# Interface Substitutions in an Antibody Fv Against an Actinomycetospora Protein

The target is a three-helix bundle dimerization domain-containing protein from Actinomycetospora.

Target sequence: MGGFSQQSANALHDVAERLVSRYGAHDDGRAAQIRRTVDAEAERFQDASVHAFVPILVERAVRGRLETGPRPDEVA

Starting Fv, with heavy (HC) and light (LC) chains each numbered sequentially: VH: QVQLVESGPEMRKPGESLKISCKTSGYNFKHNSIAWVRQLPGKGLQWMGIISPLLGLTRYHPSVQGHVTMSTDSSLTTAYLQWSSLKASDTGIYYCARDSDYPDEDIVFDSWGQGTLVTVSS VL: DIQLTQSPDSLAVSLGERATINCKSSQSLFYSYSKKNFLAWYQHKSGQPPKLLFFWASTRESGVSDRFSGSGSGTDFTLTIDNLQAEDVALYYCQHSYGGSINFGQGTKLEIK

The predicted pose of the binder on its target:
Amino acid sequence: MGGFSQQSANALHDVAERLVSRYGAHDDGRAAQIRRTVDAEAERFQDASVHAFVPILVERAVRGRLETGPRPDEVA
Amino acid sequence: QVQLVESGPEMRKPGESLKISCKTSGYNFKHNSIAWVRQLPGKGLQWMGIISPLLGLTRYHPSVQGHVTMSTDSSLTTAYLQWSSLKASDTGIYYCARDSDYPDEDIVFDSWGQGTLVTVSS
Amino acid sequence: DIQLTQSPDSLAVSLGERATINCKSSQSLFYSYSKKNFLAWYQHKSGQPPKLLFFWASTRESGVSDRFSGSGSGTDFTLTIDNLQAEDVALYYCQHSYGGSINFGQGTKLEIK
């Protein structure tokens, strides 16, 4: 599997576009926000030891944000 | 309360097809992935794969890749595991399990079905 | 791929005594970003579905008796059952989601002596 990181990046791009399709409401601003949110959540998974499940884990995290809105973060 | 209820026991011959189900309730089906875990005779638990109902993302264990197919039907809040051609070595108990969404970066199974016995013999 | 080896394969312990089950991984399960060990424990009683006991090695799932405890880090983990009761007779499994797959240990059978 050449480019294990490349395979994860391709899968994350696919996750972002599928989330845009379901939640983007044909709005370029919301689509861009969804893509940024996917990128932000993906930063939690830069260690290769968890890369196999990154698409599922990122979808899990971003879906929660899109359906409930940003949560106040007590730690900020 | 979260419940996962699996379809009943199945008897088949090698080469036959089979689709078993895992009906969920008590939570929003699209919020959590569903895994399939089997226990073959004399063996422990073996993870087979995981599927996300929202986007249909899948990951299979290499030992069953190409042999089984996972799917979901969100309108029925049901996950499925199917074989197009069963082998005698598929005899075992098949559990569905819900991926918990609260341990960050970790996959753990916080709810399980009761198991489906699949018997494949000549 | 990261393998989990449990020991012993089976054990018999008298009622009221302590049972100790070990799980060793072939590589560290410590995730440096979150500072957590990605190790879970399950109880599987005959005729019932598996039940989650612990995640992150030592975090108890809701509804699990305080007689159970999970400990360890890196590659060595332990499940301890104090004041053993008859209802604790079961198979016990450790599990990780680290690396390329999800793996369970081979299981440990706990019986009353």

All structures described here, and all gains, losses and neutral effects, are computational estimates rather than measurements.

## CDR-H2 and the CDR3 loops

The design containing L to V at HC position 57 and G to I at LC position 100 is predicted to bind about as tightly as the starting Fv. HC L57 rests against target P55, I56 and E59, whereas the shorter valine reaches only I56. LC I100 merely grazes target A52 and F53. New hydrogen bonds from HC R59 and LC Y31 to the target backbone may offset the lost packing. The starting Fv remains the parent sequence, the best design so far and the basis for the next.

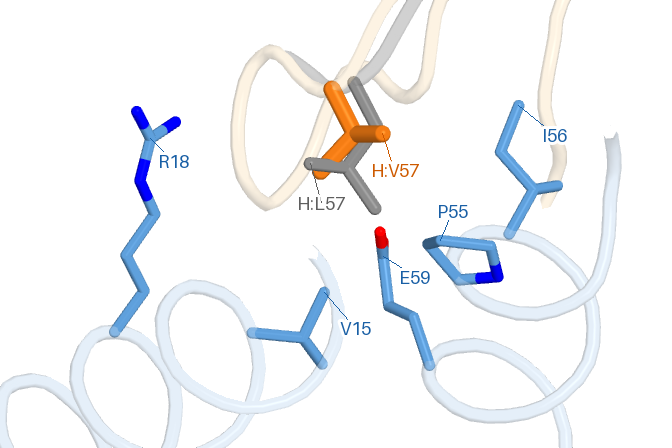
L to V at HC position 57, with the old side chain gray, the new one orange, and target V15, R18, P55, I56 and E59 blue. Here and below, any dashes link polar atoms that lie close in one sampled model; the text follows the consensus of the predictions, so the two can differ.

Engineered into the parent sequence, S to I at HC position 52 greatly loosens predicted binding. The serine hydrogen-bonds to target E59. Isoleucine is bulkier and has no hydroxyl, a plausible cause, although the variant cannot be placed reliably on the target.

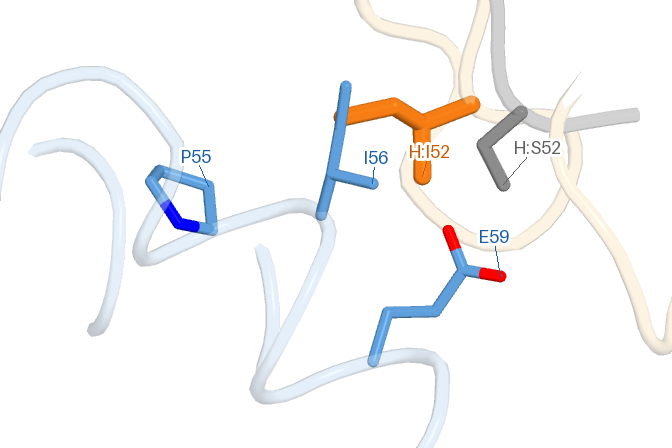
S to I at HC position 52, overlaid on the parent's pose beside target P55, I56 and E59.

Consider D to Y at HC position 101, E to Q at HC position 105 and G to F at LC position 99, which together worsen computed binding. In the parent, HC D101 lies against target R60, HC E105 forms a salt bridge with target R44, and LC G99 bonds to target S49, backbone to backbone. Lost charge or added bulk could be responsible, but no dependable model distinguishes them.

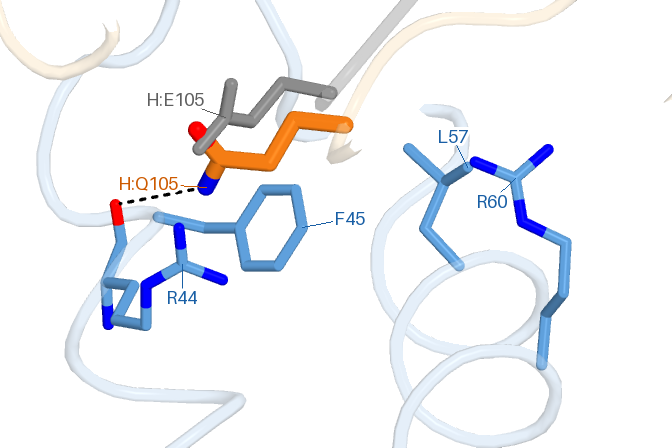
E to Q at HC position 105, with target R44, F45, L57 and R60.

Once D to N at HC position 101 and G to Y at LC position 99 are in the sequence, expected affinity is lower. The asparagine still meets target R60, but the tyrosine loses glycine's backbone bond to target S49 and finds no stable replacement. This points tentatively to CDR-L3, where glycine's flexibility may help position the backbone.

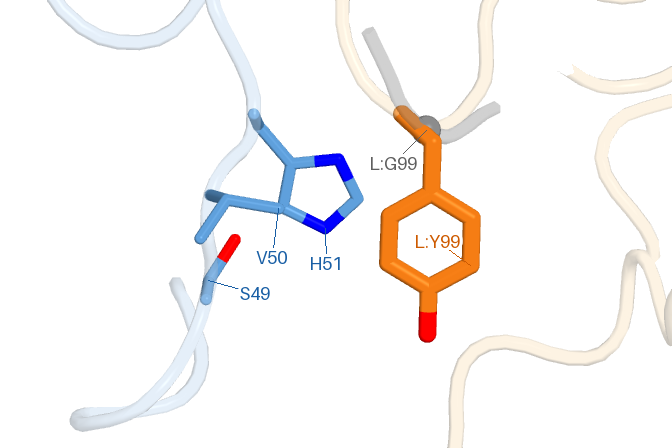
G to Y at LC position 99, with target S49, V50 and H51.

The design carrying L to D at HC position 55 is predicted to bind far more loosely. The leucine nestles among target V15, R18, L19, R22 and E59. Although the variant's placement is uncertain, a short carboxylate probably suits this site poorly, since the nearby arginines may not repay the loss of nonpolar packing.

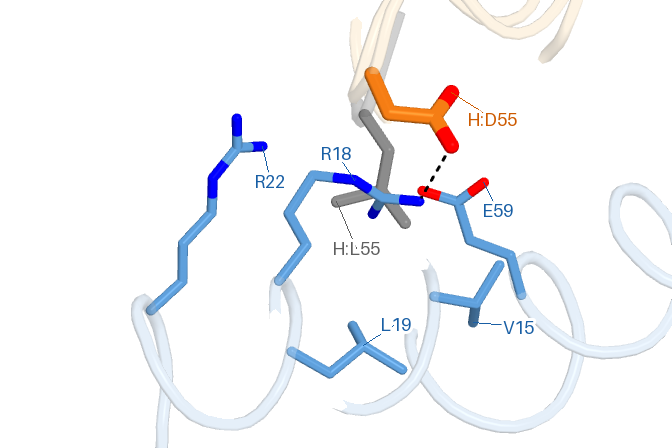
L to D at HC position 55, with target V15, R18, L19, R22 and E59.

## Target R44 to R60

Introduced into the parent sequence, E to D at HC position 105 and Y to W at LC position 98 tighten modelled binding. The shorter acid keeps its contact with target F45 but gives up the salt bridge to R44. The larger aromatic ring lies against target H51, where tyrosine met S49, and LC Y31 gains a hydrogen bond to the backbone of target D47. A better fit to this target loop may explain the gain, though neither substitution is tested alone. Both are carried forward.

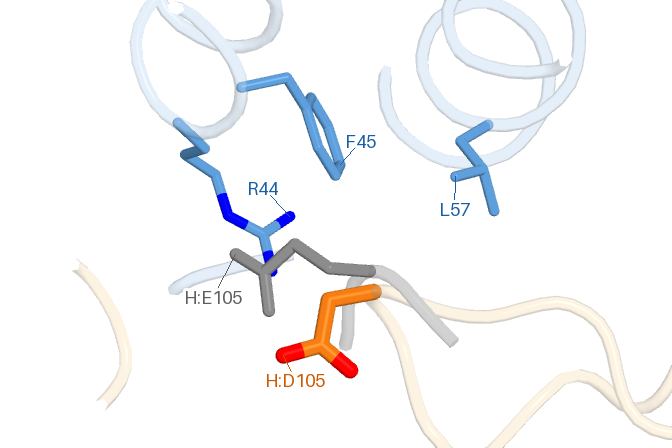
E to D at HC position 105, with target R44, F45 and L57.

Consider D to E at HC position 99, which improves predicted binding. Both acids form a salt bridge with target R60, but glutamate also packs against it. The extra methylene seems to add contact while preserving the charge pair, and this design becomes the parent sequence.

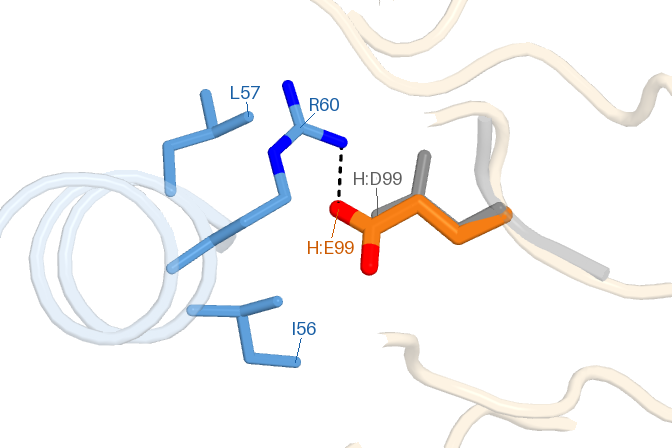
D to E at HC position 99, with target I56, L57 and R60.

With R to I at HC position 59 in place, computed affinity is lower. Either side chain contacts target F53, while nearby HC L57 loses touch with target E59. The cost may be indirect, and the contacts do not clearly explain it.

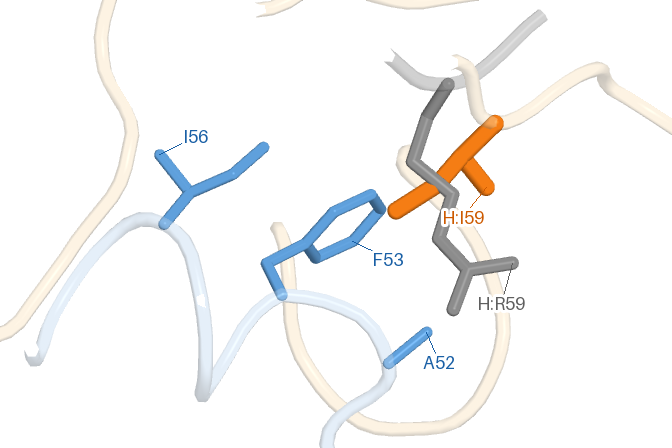
R to I at HC position 59, with target A52, F53 and I56.

## The CDR1 loops and their neighbours

The design combining H to D at HC position 31, L to I at HC position 57 and D to W at HC position 105 is predicted to bind much more weakly. HC H31 leans on target R63 and hydrogen-bonds to E67, which an aspartate might repel. The other substitutions reshape side chains that meet target I56 and F45, respectively. Without a trustworthy structure, their shares of the loss are unknown.

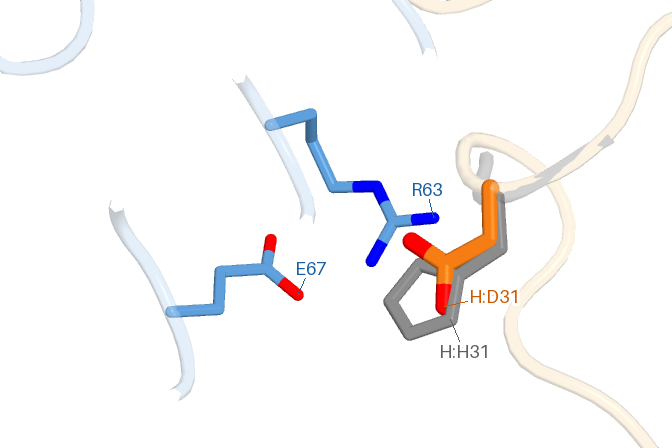
H to D at HC position 31, overlaid on the parent's pose beside target R63 and E67.

Built into the parent sequence, Y to S at LC position 31 and G to F at LC position 99 sharply loosen modelled binding. The tyrosine covers target F45, D47 and A48 and hydrogen-bonds to the backbone of R44 and D47, whereas serine offers only a bond to D47. At LC position 99, the backbone bond shifts from target A52, its partner in this parent, to S49. Losing the tyrosine's reach and broad surface is a likely contributor.

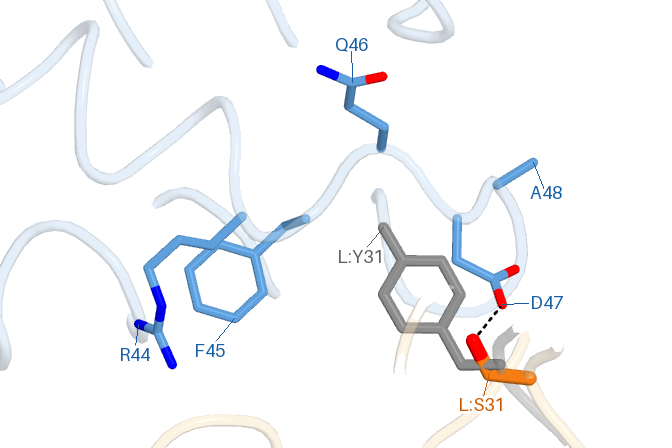
Y to S at LC position 31, with target R44, F45, Q46, D47 and A48.

Take P to N at HC position 103, I to L at HC position 107 and Y to H at LC position 31, which together greatly worsen predicted binding. In the parent, the proline's backbone bonds to target R60, the isoleucine contacts target F53 and L57, and the tyrosine lies along the loop around target D47. A floppier CDR-H3, altered branching or a smaller ring could each matter, but the modelled complex is too uncertain to say.

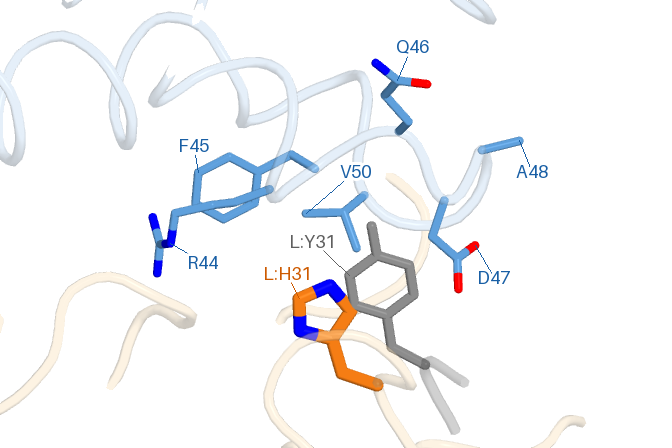
Y to H at LC position 31, with target R44 through A48 and V50.

Once S to L at HC position 52 is present, expected affinity is far lower. Like isoleucine, leucine cannot reproduce the hydrogen bond to target E59 and yields no reliable binding arrangement. Both results suggest that this position needs a small polar side chain.

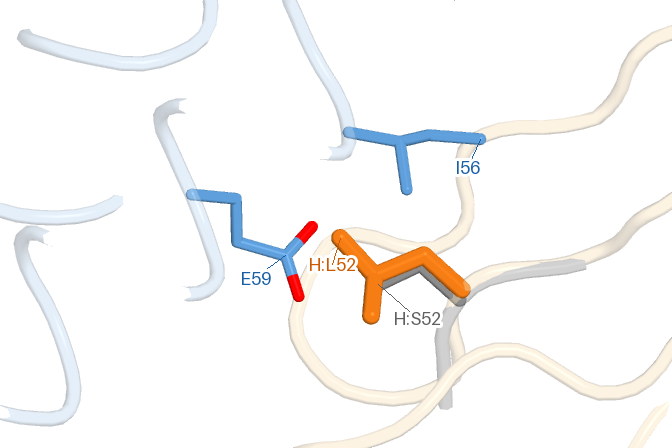
S to L at HC position 52, overlaid on the parent's pose beside target I56 and E59.

The design containing D to N at HC position 101 and D to Q at HC position 104 is predicted to bind far less tightly. In this parent, HC D101 only brushes target R60, while HC D104 forms a salt bridge with target R44. Neutralizing both plausibly weakens attraction to these arginines, although the variant's own contacts cannot be established.

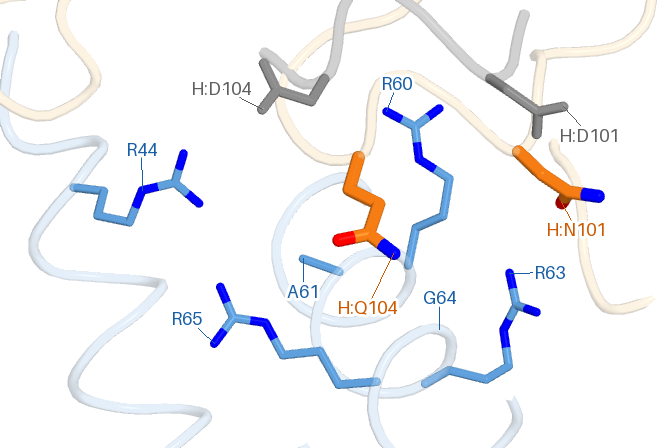
D to Q at HC position 104 and D to N at HC position 101, with target R44, R60, A61, R63, G64 and R65.

Engineered into the parent sequence, H to N at HC position 31 and D to L at HC position 101 strongly weaken computed binding. The asparagine engages target R63 but lacks histidine's bond to E67. The leucine settles against target R60 without offering an opposite charge, and LC Y31 loses packing with target F45 and A48. Any of these losses may outweigh the new contacts.

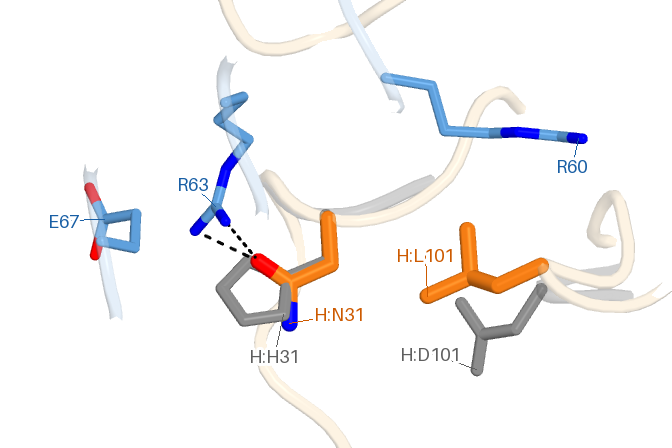
H to N at HC position 31 and D to L at HC position 101, with target R60, R63 and E67.

## The surfaces around target L19 and F53

Consider L to M at HC position 55, which makes predicted binding much worse. Methionine retains contact with target V15 and R18 but not L19, R22 or E59, and HC L54 loses its backbone bond to target R22. Hydrophobicity alone appears insufficient, so shape probably matters too.

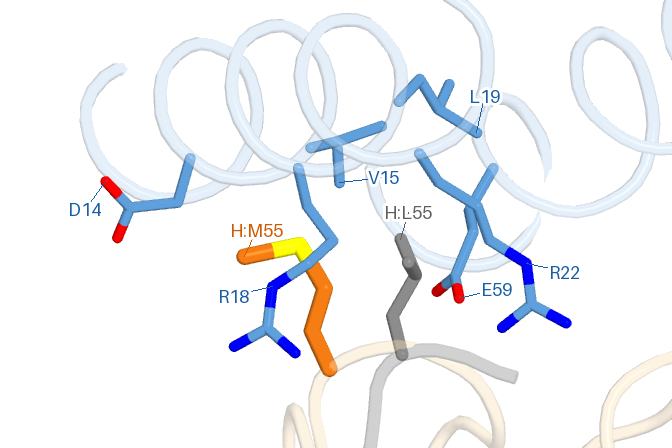
L to M at HC position 55, with target D14, V15, R18, L19, R22 and E59.

With S to N at LC position 97 in the sequence, expected affinity is lower. Serine skims target H51 and F53, and asparagine only F53. Adjacent LC W98 loses contact with target A48, suggesting that the larger residue disturbs CDR-L3.

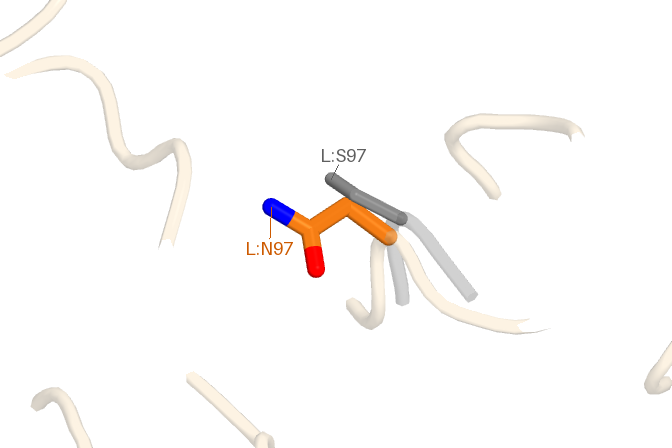
S to N at LC position 97, with no target residue near enough to be drawn.

The design containing L to F at HC position 55, R to I at HC position 59 and G to L at LC position 100 is predicted to bind far more tightly. Phenylalanine gives up target V15 and the backbone bond to R18 but, unlike methionine, still spans R18, L19, R22 and E59. HC I59 stays against target F53, LC L100 lightly touches target V50, A52 and F53, and LC W98 gains contact with target F45. Because HC I59 was unfavorable alone, the gain probably comes from the other substitutions or from the combination. All three enter the parent sequence.

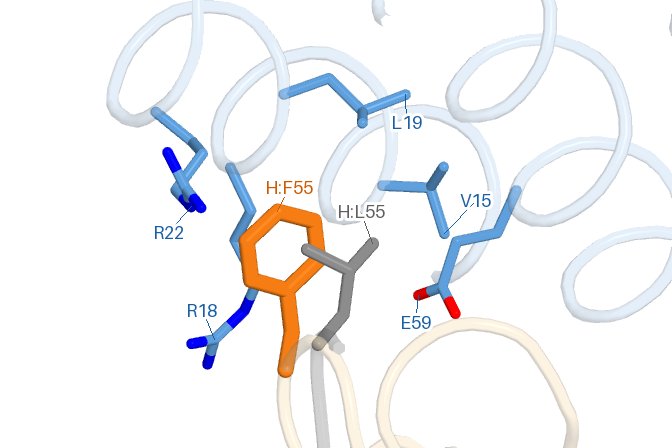
L to F at HC position 55, with target V15, R18, L19, R22 and E59.

Added to this parent, S to H at HC position 52, P to E at HC position 103 and S to V at LC position 97 greatly loosen predicted binding. They replace the hydroxyl that bonds to target E59, the proline whose backbone meets target R60, and a small residue near target H51 and F53. No reliable complex emerges, echoing the earlier enlargements at HC position 52, although the cause is not isolated.

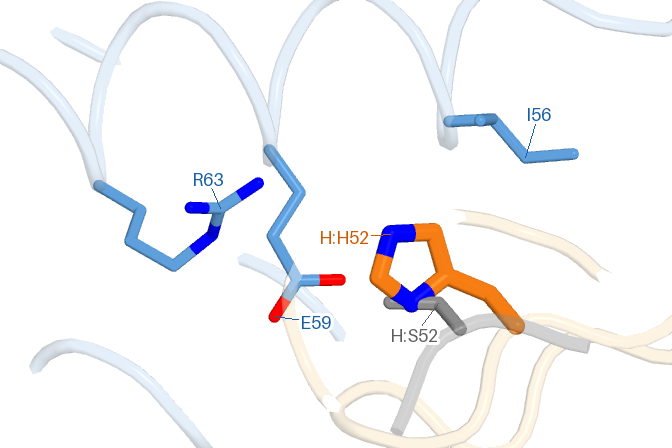
S to H at HC position 52, with target I56, E59 and R63.

## The interface as a whole

The best design carries HC F55, I59, E99 and D105 with LC W98 and L100. Its interface is modelled with confidence, and it is predicted to bind far more tightly than the starting Fv.

Final sequence: VH: QVQLVESGPEMRKPGESLKISCKTSGYNFKHNSIAWVRQLPGKGLQWMGIISPLFGLTIYHPSVQGHVTMSTDSSLTTAYLQWSSLKASDTGIYYCARESDYPDDDIVFDSWGQGTLVTVSS VL: DIQLTQSPDSLAVSLGERATINCKSSQSLFYSYSKKNFLAWYQHKSGQPPKLLFFWASTRESGVSDRFSGSGSGTDFTLTIDNLQAEDVALYYCQHSWGLSINFGQGTKLEIK

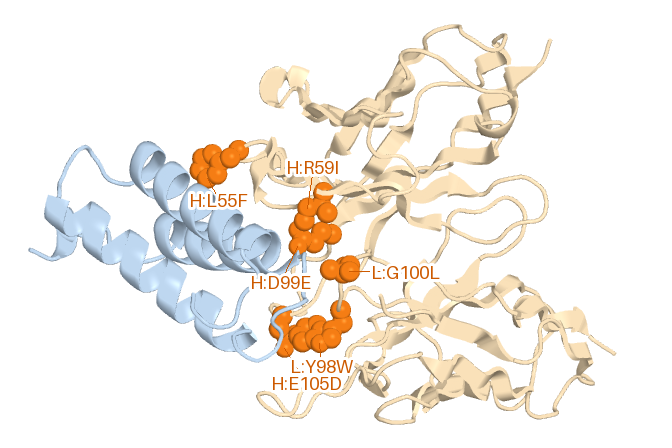
The final complex, with the target pale blue, the binder pale orange and side chains that differ from the start as orange spheres.

The predictions favor an acidic CDR-H3 facing the target's arginines. Target R60 is held by backbone hydrogen bonds from this loop and by HC position 99, where glutamate over aspartate is the only gain traced to a single substitution. HC D104 pairs with target R44. Elsewhere, they favor a small hydrogen-bond donor at HC position 52 for target E59, and histidine at HC position 31 for target R63 and E67.

For packing, the models prefer leucine or phenylalanine at HC position 55, against target R18, L19 and R22, and large aromatics at LC positions 31 and 98, along target F45 to H51. They also surround target F53 with nonpolar side chains, including HC W47, I50 and I107 and LC I102.

The predictions argue most directly against bulk at HC position 52, aspartate or methionine at HC position 55, asparagine at LC position 97, and isoleucine at HC position 59 on its own. On the weaker evidence of combined substitutions, they also discourage neutralizing the CDR-H3 acids, shrinking LC Y31, or replacing HC H31, HC P103 or LC G99.